The target is universal stress protein F from Pseudomonadota, or possibly one domain of it.

Target sequence: MYSRILVPVDLNNADKLSKALSLAGRTAQADSAEVLYVDVVDAVPTMSARTEGDRMEVRLKDFVADQAKQYDIKANDHVALRGDLHLNVGADIIKAAKEADCDLIVMASHMPGLKDHIFSSNAGYVASHAPMTVYVVR

Starting minibinder sequence: MAYIEIYDKNGNLLFSTEKPFSEKDLGKLILKALRKVKKENPKKKKFLILQTEEEESDGSIRITIFIYPQ

Predicted starting complex, target first:
Amino acid sequence: MYSRILVPVDLNNADKLSKALSLAGRTAQADSAEVLYVDVVDAVPTMSARTEGDRMEVRLKDFVADQAKQYDIKANDHVALRGDLHLNVGADIIKAAKEADCDLIVMASHMPGLKDHIFSSNAGYVASHAPMTVYVVR
Amino acid sequence: MAYIEIYDKNGNLLFSTEKPFSEKDLGKLILKALRKVKKENPKKKKFLILQTEEEESDGSIRITIFIYPQ
Repeated sequence: MYSRILVPVDLNNADKLSKALSLAGRTAQADSAEVLYVDVVDAVPTMSARTEGDRMEVRLKDFVADQAKQYDIKANDHVALRGDLHLNVGADIIKAAKEADCDLIVMASHMPGLKDHIFSSNAGYVASHAPMTVYVVR
Repeated sequence: MAYIEIYDKNGNLLFSTEKPFSEKDLGKLILKALRKVKKENPKKKKFLILQTEEEESDGSIRITIFIYPQ
């Protein structure tokens, strides 16, 4: 059913993503789909910190390798989102999914204690604007 | 151990498990449910899927899923 799944990740809060990561990995294994992980940073990164960018890239590749082992799936990192943003992470997620020909986006809601179906601003934006199926895991 | 209930946007029950299941089978179950929703909505190309979890008093997990054809 699905061929390529985009999963936005915040490596500084990966423990809060466990449900979304499990859903993406288990769905990808069941459907023989590839998972692409894109690193999402909520805070504005400084572009003057080249060393910090390199460390984040290594962390993402290590994370992807662990996911591939854990779920026995084909997993890759996506092209880094840099130098073209006005801090609209939701739009960047959609752009990455379109450029990689993904047919599913799996996202966590990072708002613990939600009473209603209110998403984080990024998940809400993606759910409203993405041209492909979106799976939001609370 | 988990239980799943899947609803459309109007609150109609589309699917529920009668027995508890392993969460590692969730991917297969979701794909089956989405295939059913696609068959019932053959002109819809995309969906919004919302998943929540609640821990029951006995420690089991209830997974509630809403599927919205777009």

Every structure and binding outcome here comes from computation, and none has been measured.

The first step makes two changes to the binder, Lys24→Arg in its first helix and Glu53→Arg in its third strand, and predicted binding drops sharply. Lys24 only grazes the target's Arg26, while Glu53 forms a salt bridge with the target's Lys19. The variant has no reliable pose. Replacing that charge pair with two positive groups could be costly, but the changes are not tested separately. The starting design remains the template, the best design so far.

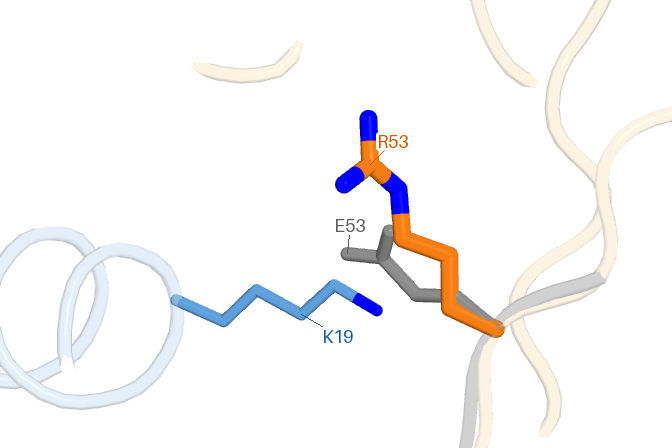
Glu53→Arg near the target's Lys19, with the variant laid onto the earlier pose, the old side chain gray, the new one orange and target residues blue. The close-ups each come from a single predicted structure, whose polar contacts are dashed; a bond that most other predictions lack is treated as absent in the text.

The predicted outcome of Thr52→Asp, in the third strand, is an improvement. Threonine simply rests against the target's Arg138, whereas aspartate forms a salt bridge with it. Meeting a positive side chain with a negative one plausibly contributes to the gain. This variant becomes the template.

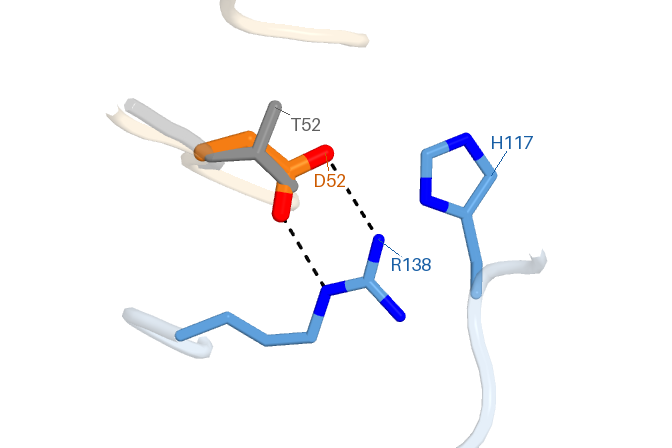
Thr52→Asp with the target's His117 and Arg138.

According to the structural model, Ile49→Thr greatly decreases binding. Both residues pair their backbone with the target's Val134 and Val136, as neighboring strands do in a sheet, and both lie against its Tyr135. The contacts therefore do not explain the loss, though a smaller, more polar side chain may cover the aromatic ring less well. Ile49 stays.

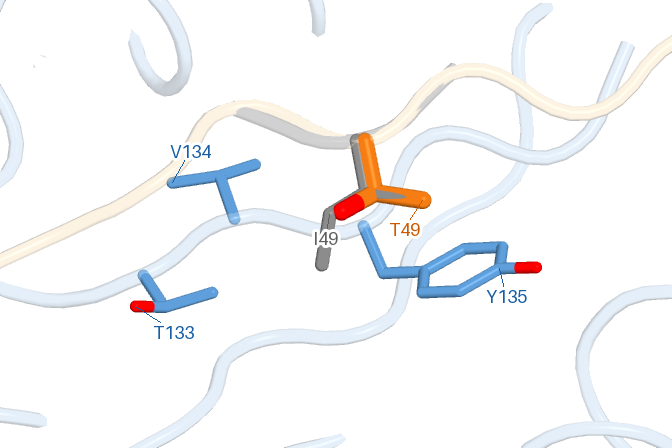
Ile49→Thr with the target's Thr133, Val134 and Tyr135.

When Arg35→Ile in the helix and Asp52→Ile in the strand are introduced together, the modelled complex is much weaker. Arg35 lightly touches the target's Met1 and Asp31, and isoleucine keeps only the brush with Met1. Ile52 gives up the salt bridge and hardly reaches Arg138. Elsewhere, the binder's Glu23 loses a backbone hydrogen bond to the target's Arg26, and its Leu50 leaves the target's His117. This step cannot apportion the loss, and neither change is kept.

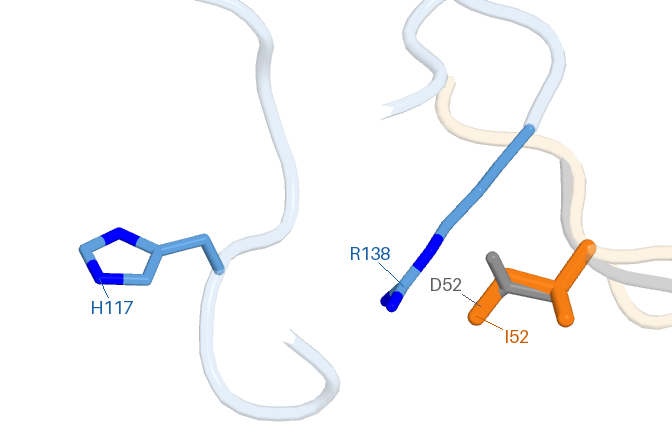
Asp52→Ile with the target's His117 and Arg138.

If Lys28→Arg and Leu31→Glu go ahead, the template is predicted to be the better binder by far, so both are dropped. Helix position 28 goes from grazing the target's Ala30 to having no stable contact. Leu31 nestles among the target's Met1, Tyr2, Thr27, Ala30 and Asp31, while glutamate retains only Met1. The binder's Glu23 and Leu50 again lose their links to Arg26 and His117. Putting a negative charge in a packed site beside an aspartate is the likelier problem, although it is not isolated here.

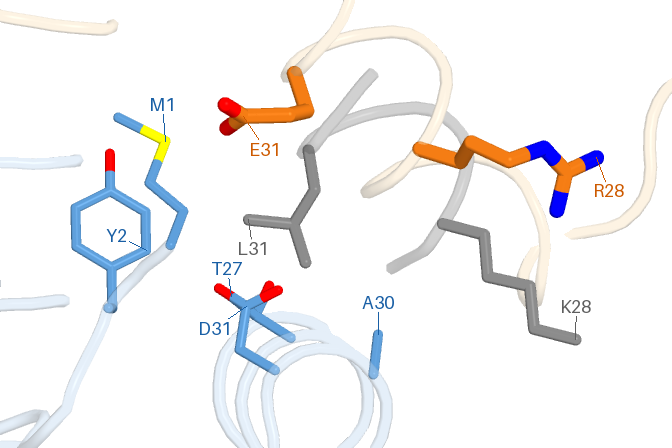
Leu31→Glu and Lys28→Arg with the target's Met1, Tyr2, Thr27, Ala30 and Asp31.

Given Leu48→Ile, predicted binding stays about level. Leucine at this strand position touches the target's Ala127 and Val134, and isoleucine touches only Ala127. A hydrophobic residue of the same size seems to serve despite its different branching. With nothing gained, the template keeps Leu48.

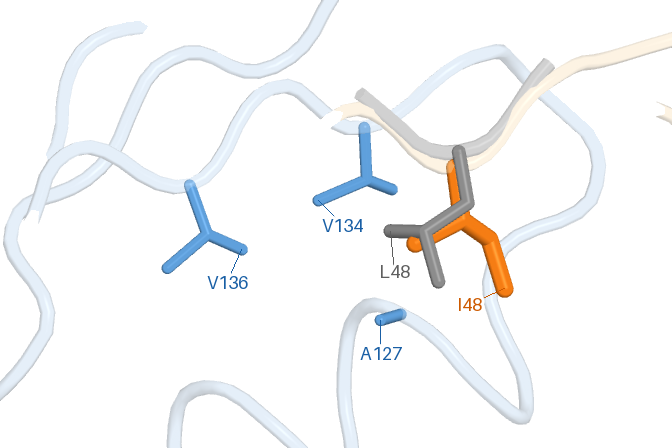
Leu48→Ile with the target's Ala127, Val134 and Val136.

The computed outcome of Leu50→Phe with Asp52→Lys is a large loss. In the template, Leu50 reaches from the strand to the target's His117, Phe119 and Val136, but phenylalanine reaches only Val136. Lys52 makes little contact with the target's Arg138 and brings a like charge where there was a salt bridge. Repulsion, poorer packing or both could be responsible, and the pair is discarded.

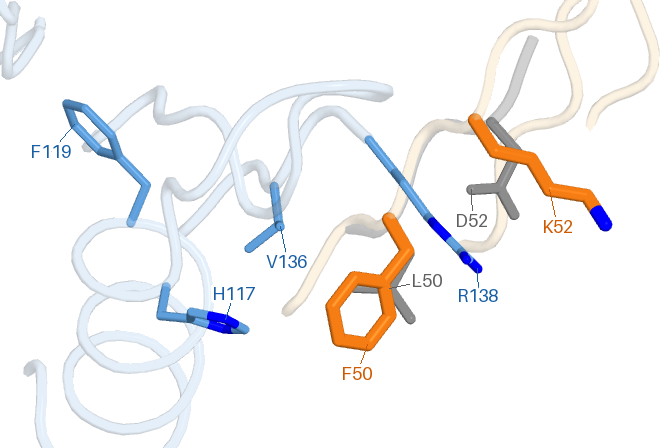
Leu50→Phe and Asp52→Lys with the target's His117, Phe119, Val136 and Arg138.

In the structural model, Leu31→Ile with Gln51→Arg decreases binding considerably. Ile31 keeps only the target's Met1 from leucine's broad patch. Arg51 preserves the backbone pairing with the target's Val136 and Arg138 and still lies on Tyr135, but lacks glutamine's hydrogen bond to that tyrosine and its contact with Val137. Other contacts shift in both directions. Since the helix and the strand each lose packing, either change could be responsible, and neither is carried forward.

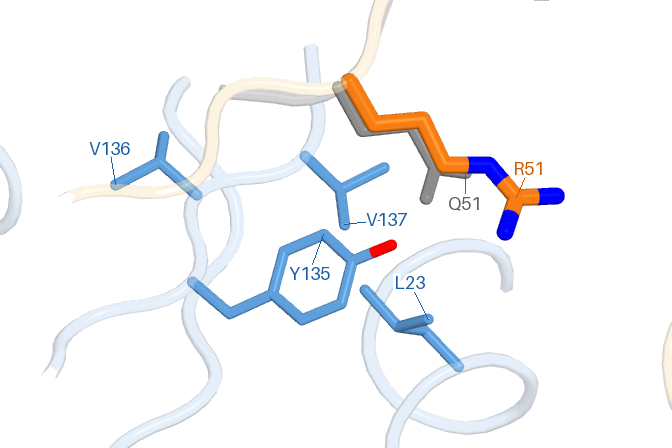
Gln51→Arg with the target's Leu23, Tyr135, Val136 and Val137.

When Glu23→Phe is introduced in the helix, the predicted complex is about as tight as before. Both residues hydrogen-bond to the target's Arg26 through their backbone. Such a bond does not require a particular side chain, which may be why so drastic a swap matters so little. The template is unchanged.

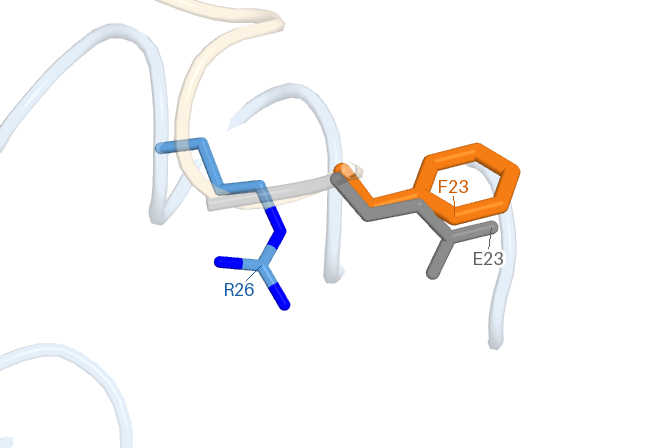
Glu23→Phe with the target's Arg26.

If Leu50→Tyr goes ahead, the template is expected to be roughly matched. Tyrosine keeps the target's Phe119 and Val136 but not His117, and the binder's Lys46 slips off the target's Pro131. Those lost contacts appear dispensable. An aromatic ring evidently can fit here, which casts some suspicion on Lys52 in the earlier pair with Phe50. Leucine is retained.

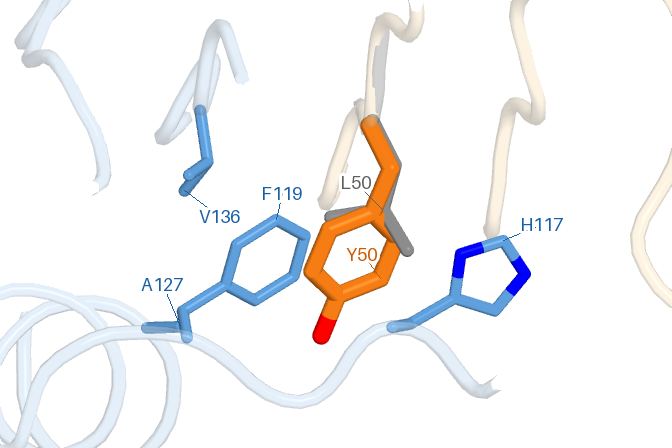
Leu50→Tyr with the target's His117, Phe119, Ala127 and Val136.

Predicted binding, given Leu48→Lys and Gln51→Ile, falls steeply. No dependable pose emerges, so only the old contacts offer clues. Lysine brings a charge to where leucine meets the target's nonpolar Ala127 and Val134, and isoleucine cannot make glutamine's side-chain hydrogen bond to the target's Tyr135. Either could unsettle the strand, and both are set aside.

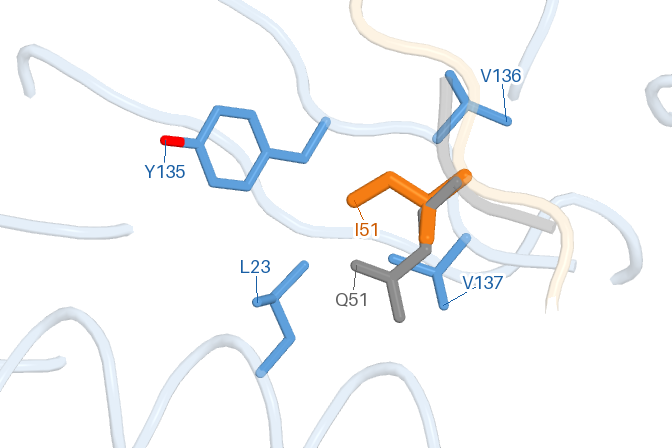
Gln51→Ile with the target's Leu23, Tyr135, Val136 and Val137.

For Asp52→Gln, the modelled outcome is a large loss of binding. Glutamine lies against the target's Arg138 without a salt bridge. The binder's Leu50 also leaves both His117 and Phe119 of the target, while its Ile49 picks up Thr133. The effect thus seems to extend beyond the charge pair to how the strand sits. Asp52 stays.

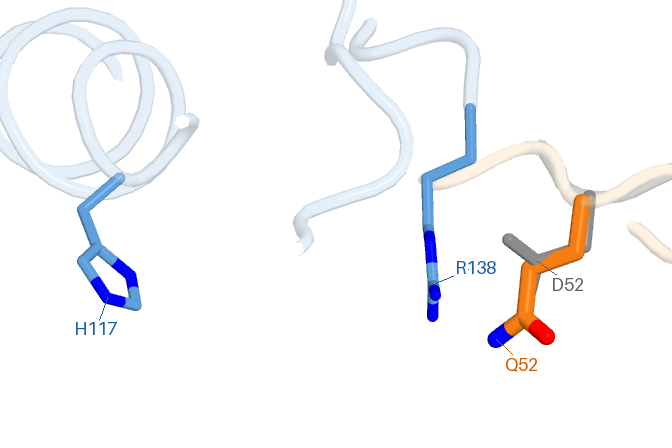
Asp52→Gln with the target's His117 and Arg138.

According to the model, Asp52→Ile on its own leaves binding essentially unaffected. Isoleucine packs against the target's Arg138, and the binder's Leu50 loses His117 but holds on to Phe119. The salt bridge is therefore not indispensable, and nonpolar packing may stand in for it. The earlier loss with this same change now points to Arg35→Ile, alone or in combination. The template keeps its aspartate.

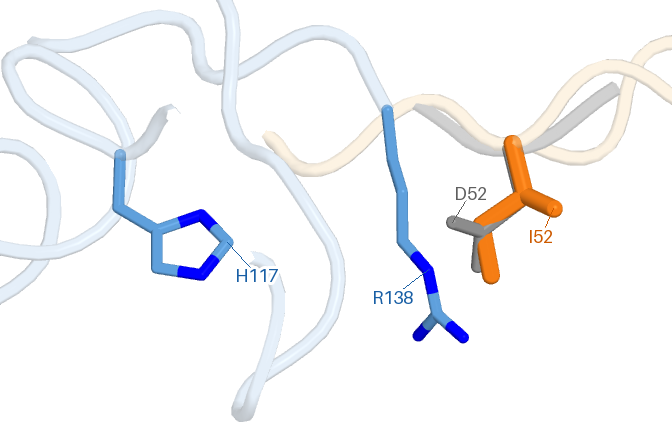
Asp52→Ile as a single change, with the target's His117 and Arg138.

When Leu31→Gly is introduced, the complex is predicted to be far weaker, and no pose can be assigned with confidence. Glycine removes the side chain that spans the target's Met1, Tyr2, Thr27, Ala30 and Asp31, and it also tends to destabilize helices. Together with the glutamate and isoleucine variants, this suggests that leucine's shape anchors the helix. Leu31 remains.

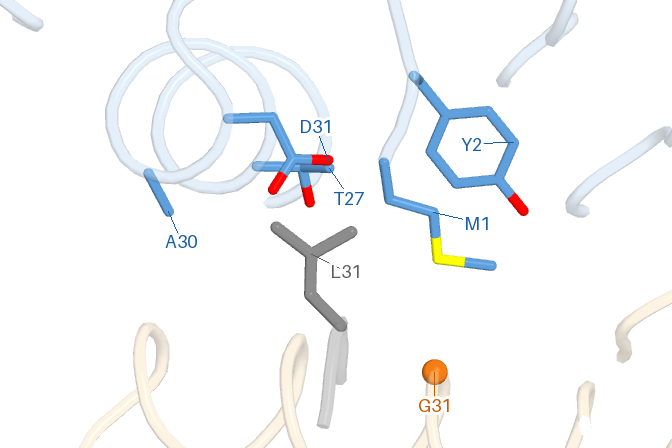
Leu31→Gly with the target's Met1, Tyr2, Thr27, Ala30 and Asp31.

If Leu26→Lys and Asp52→Gly go ahead, the template is expected to be the better binder, and it stands. In the helix, Leu26 only skims the target's Arg26, whereas lysine hydrogen-bonds to its Ser22. Gly52 has almost no contact with Arg138. The binder's Leu50 leaves His117 and Phe119, its Ile49 gains Thr133, and its Glu23 loses the backbone bond to Arg26. The strand's shifts resemble those with Gln52, hinting at a shared cause, but the two changes cannot be separated.

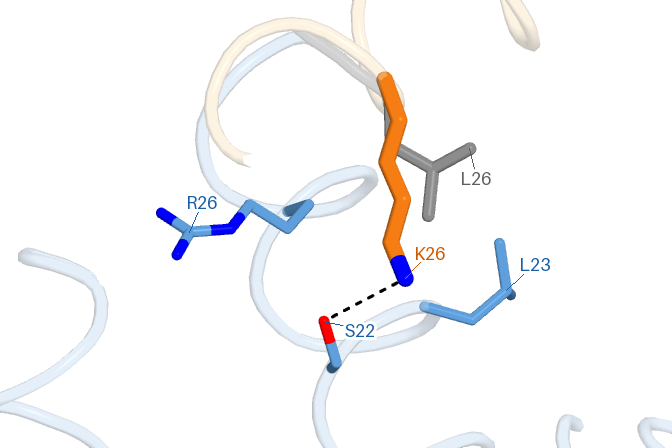
Leu26→Lys with the target's Ser22, Leu23 and Arg26.

With Glu53→Gln, computed binding holds about level. In the current template Glu53 rests on the target's Lys19 without the salt bridge seen at the start, and glutamine does likewise, although the binder's Leu50 loses His117. A negative charge seems unnecessary here. The template is left as it is.

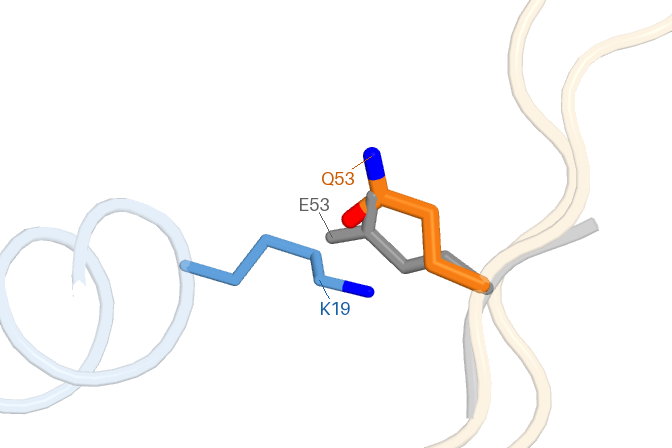
Glu53→Gln with the target's Lys19.

The predicted outcome of Gly27→Gln is a loss. This helix glycine sits lightly against the target's Arg26, Thr27 and Ala30. Glutamine adds a hydrogen bond to Thr27, and the binder's Glu23 trades its backbone bond to Arg26 for a salt bridge. However, the binder's Leu31 comes away from the target's Tyr2 and Thr27. The added bulk probably displaces the helix, so glycine is kept.

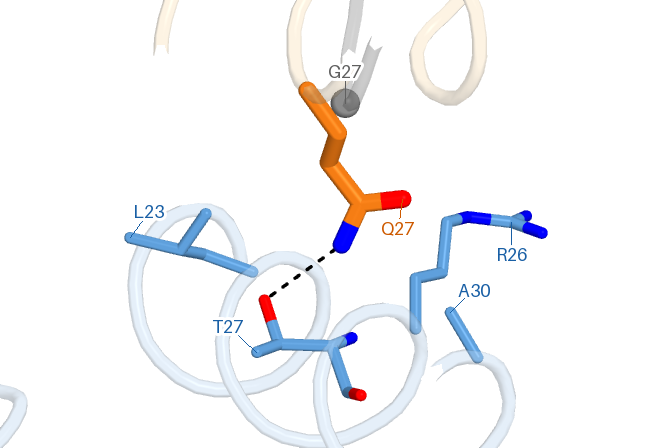
Gly27→Gln near the target's Leu23, Arg26, Thr27 and Ala30, with the old binder laid onto the new pose.

According to the structural model, Gly27→Lys decreases binding heavily. Lysine lies on the target's Ala30 and forms a salt bridge with its Asp31, while the binder's Glu23 again bridges to Arg26. Once more, the binder's Leu31 loses Tyr2 and Thr27. New polar contacts apparently cannot repay the loss of a close fit, and Gly27 stays.

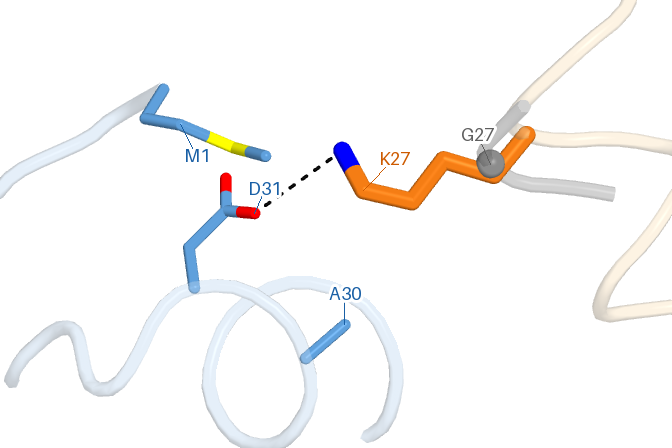
Gly27→Lys near the target's Met1, Ala30 and Asp31, with the old binder laid onto the new pose.

When Leu34→Ile in the helix and Phe47→Leu in the strand are introduced, the predicted complex is tighter. Ile34 packs against the target's Met1 and Tyr2 as leucine does, and Leu47 keeps phenylalanine's backbone hydrogen bonds to the target's Thr133 and Val134. The binder's Leu31 loses Met1. These contacts do not account for the gain, and neither change can be credited alone. Both are carried forward.

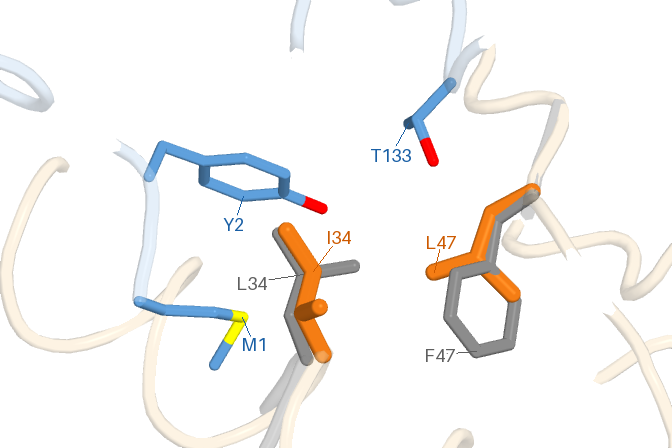
Phe47→Leu and Leu34→Ile with the target's Met1, Tyr2 and Thr133.

The best design overall combines Leu34→Ile, Phe47→Leu and Thr52→Asp. It is predicted to bind far better than the starting design, with a confidently modelled interface.

Final minibinder sequence: MAYIEIYDKNGNLLFSTEKPFSEKDLGKLILKAIRKVKKENPKKKKLLILQDEEEESDGSIRITIFIYPQ

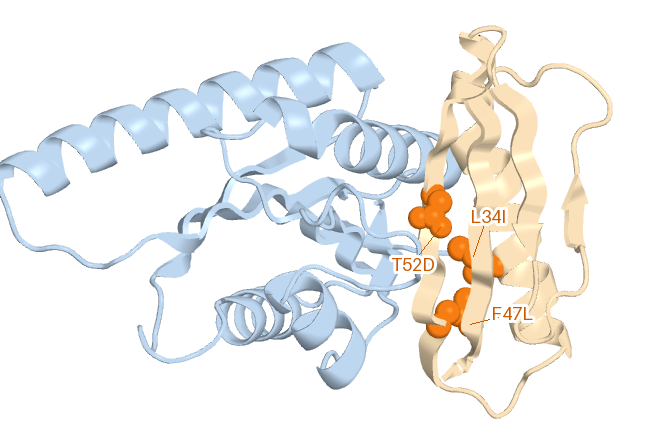
The whole final complex, with the target pale blue, the binder pale orange and the side chains that differ from the start as orange spheres.

For this target, the predictions favor a binder strand whose positions 47, 49 and 51 pair with the backbone from the target's Val134 to Arg138. They favor isoleucine over threonine at 49, against the target's Tyr135, and hydrophobic packing from Leu or Ile at 48 and Leu or Tyr at 50. Glutamine at 51 hydrogen-bonds to Tyr135 and looks worth keeping, though it is only replaced alongside other changes. Facing the target's Arg138, position 52 does best with Asp or Ile, and poorly with Gln or in the variants carrying Lys or Gly. Position 53 accepts Glu or Gln.

On the binder's helix, the predictions favor Leu31 seated against the target's Tyr2, Thr27, Ala30 and Asp31, with glycine at 27 allowing a close approach and an aliphatic residue at 34 covering the target's Met1 and Tyr2. Arg35, which forms a salt bridge with the target's Asp31 in the final model, is best left in place. The predictions argue against long side chains at 27 and against stripping away the leucine at 31. Paired changes also suggest, less firmly, avoiding charges at 31 and 48 and positive residues opposite the target's Lys19 and Arg138.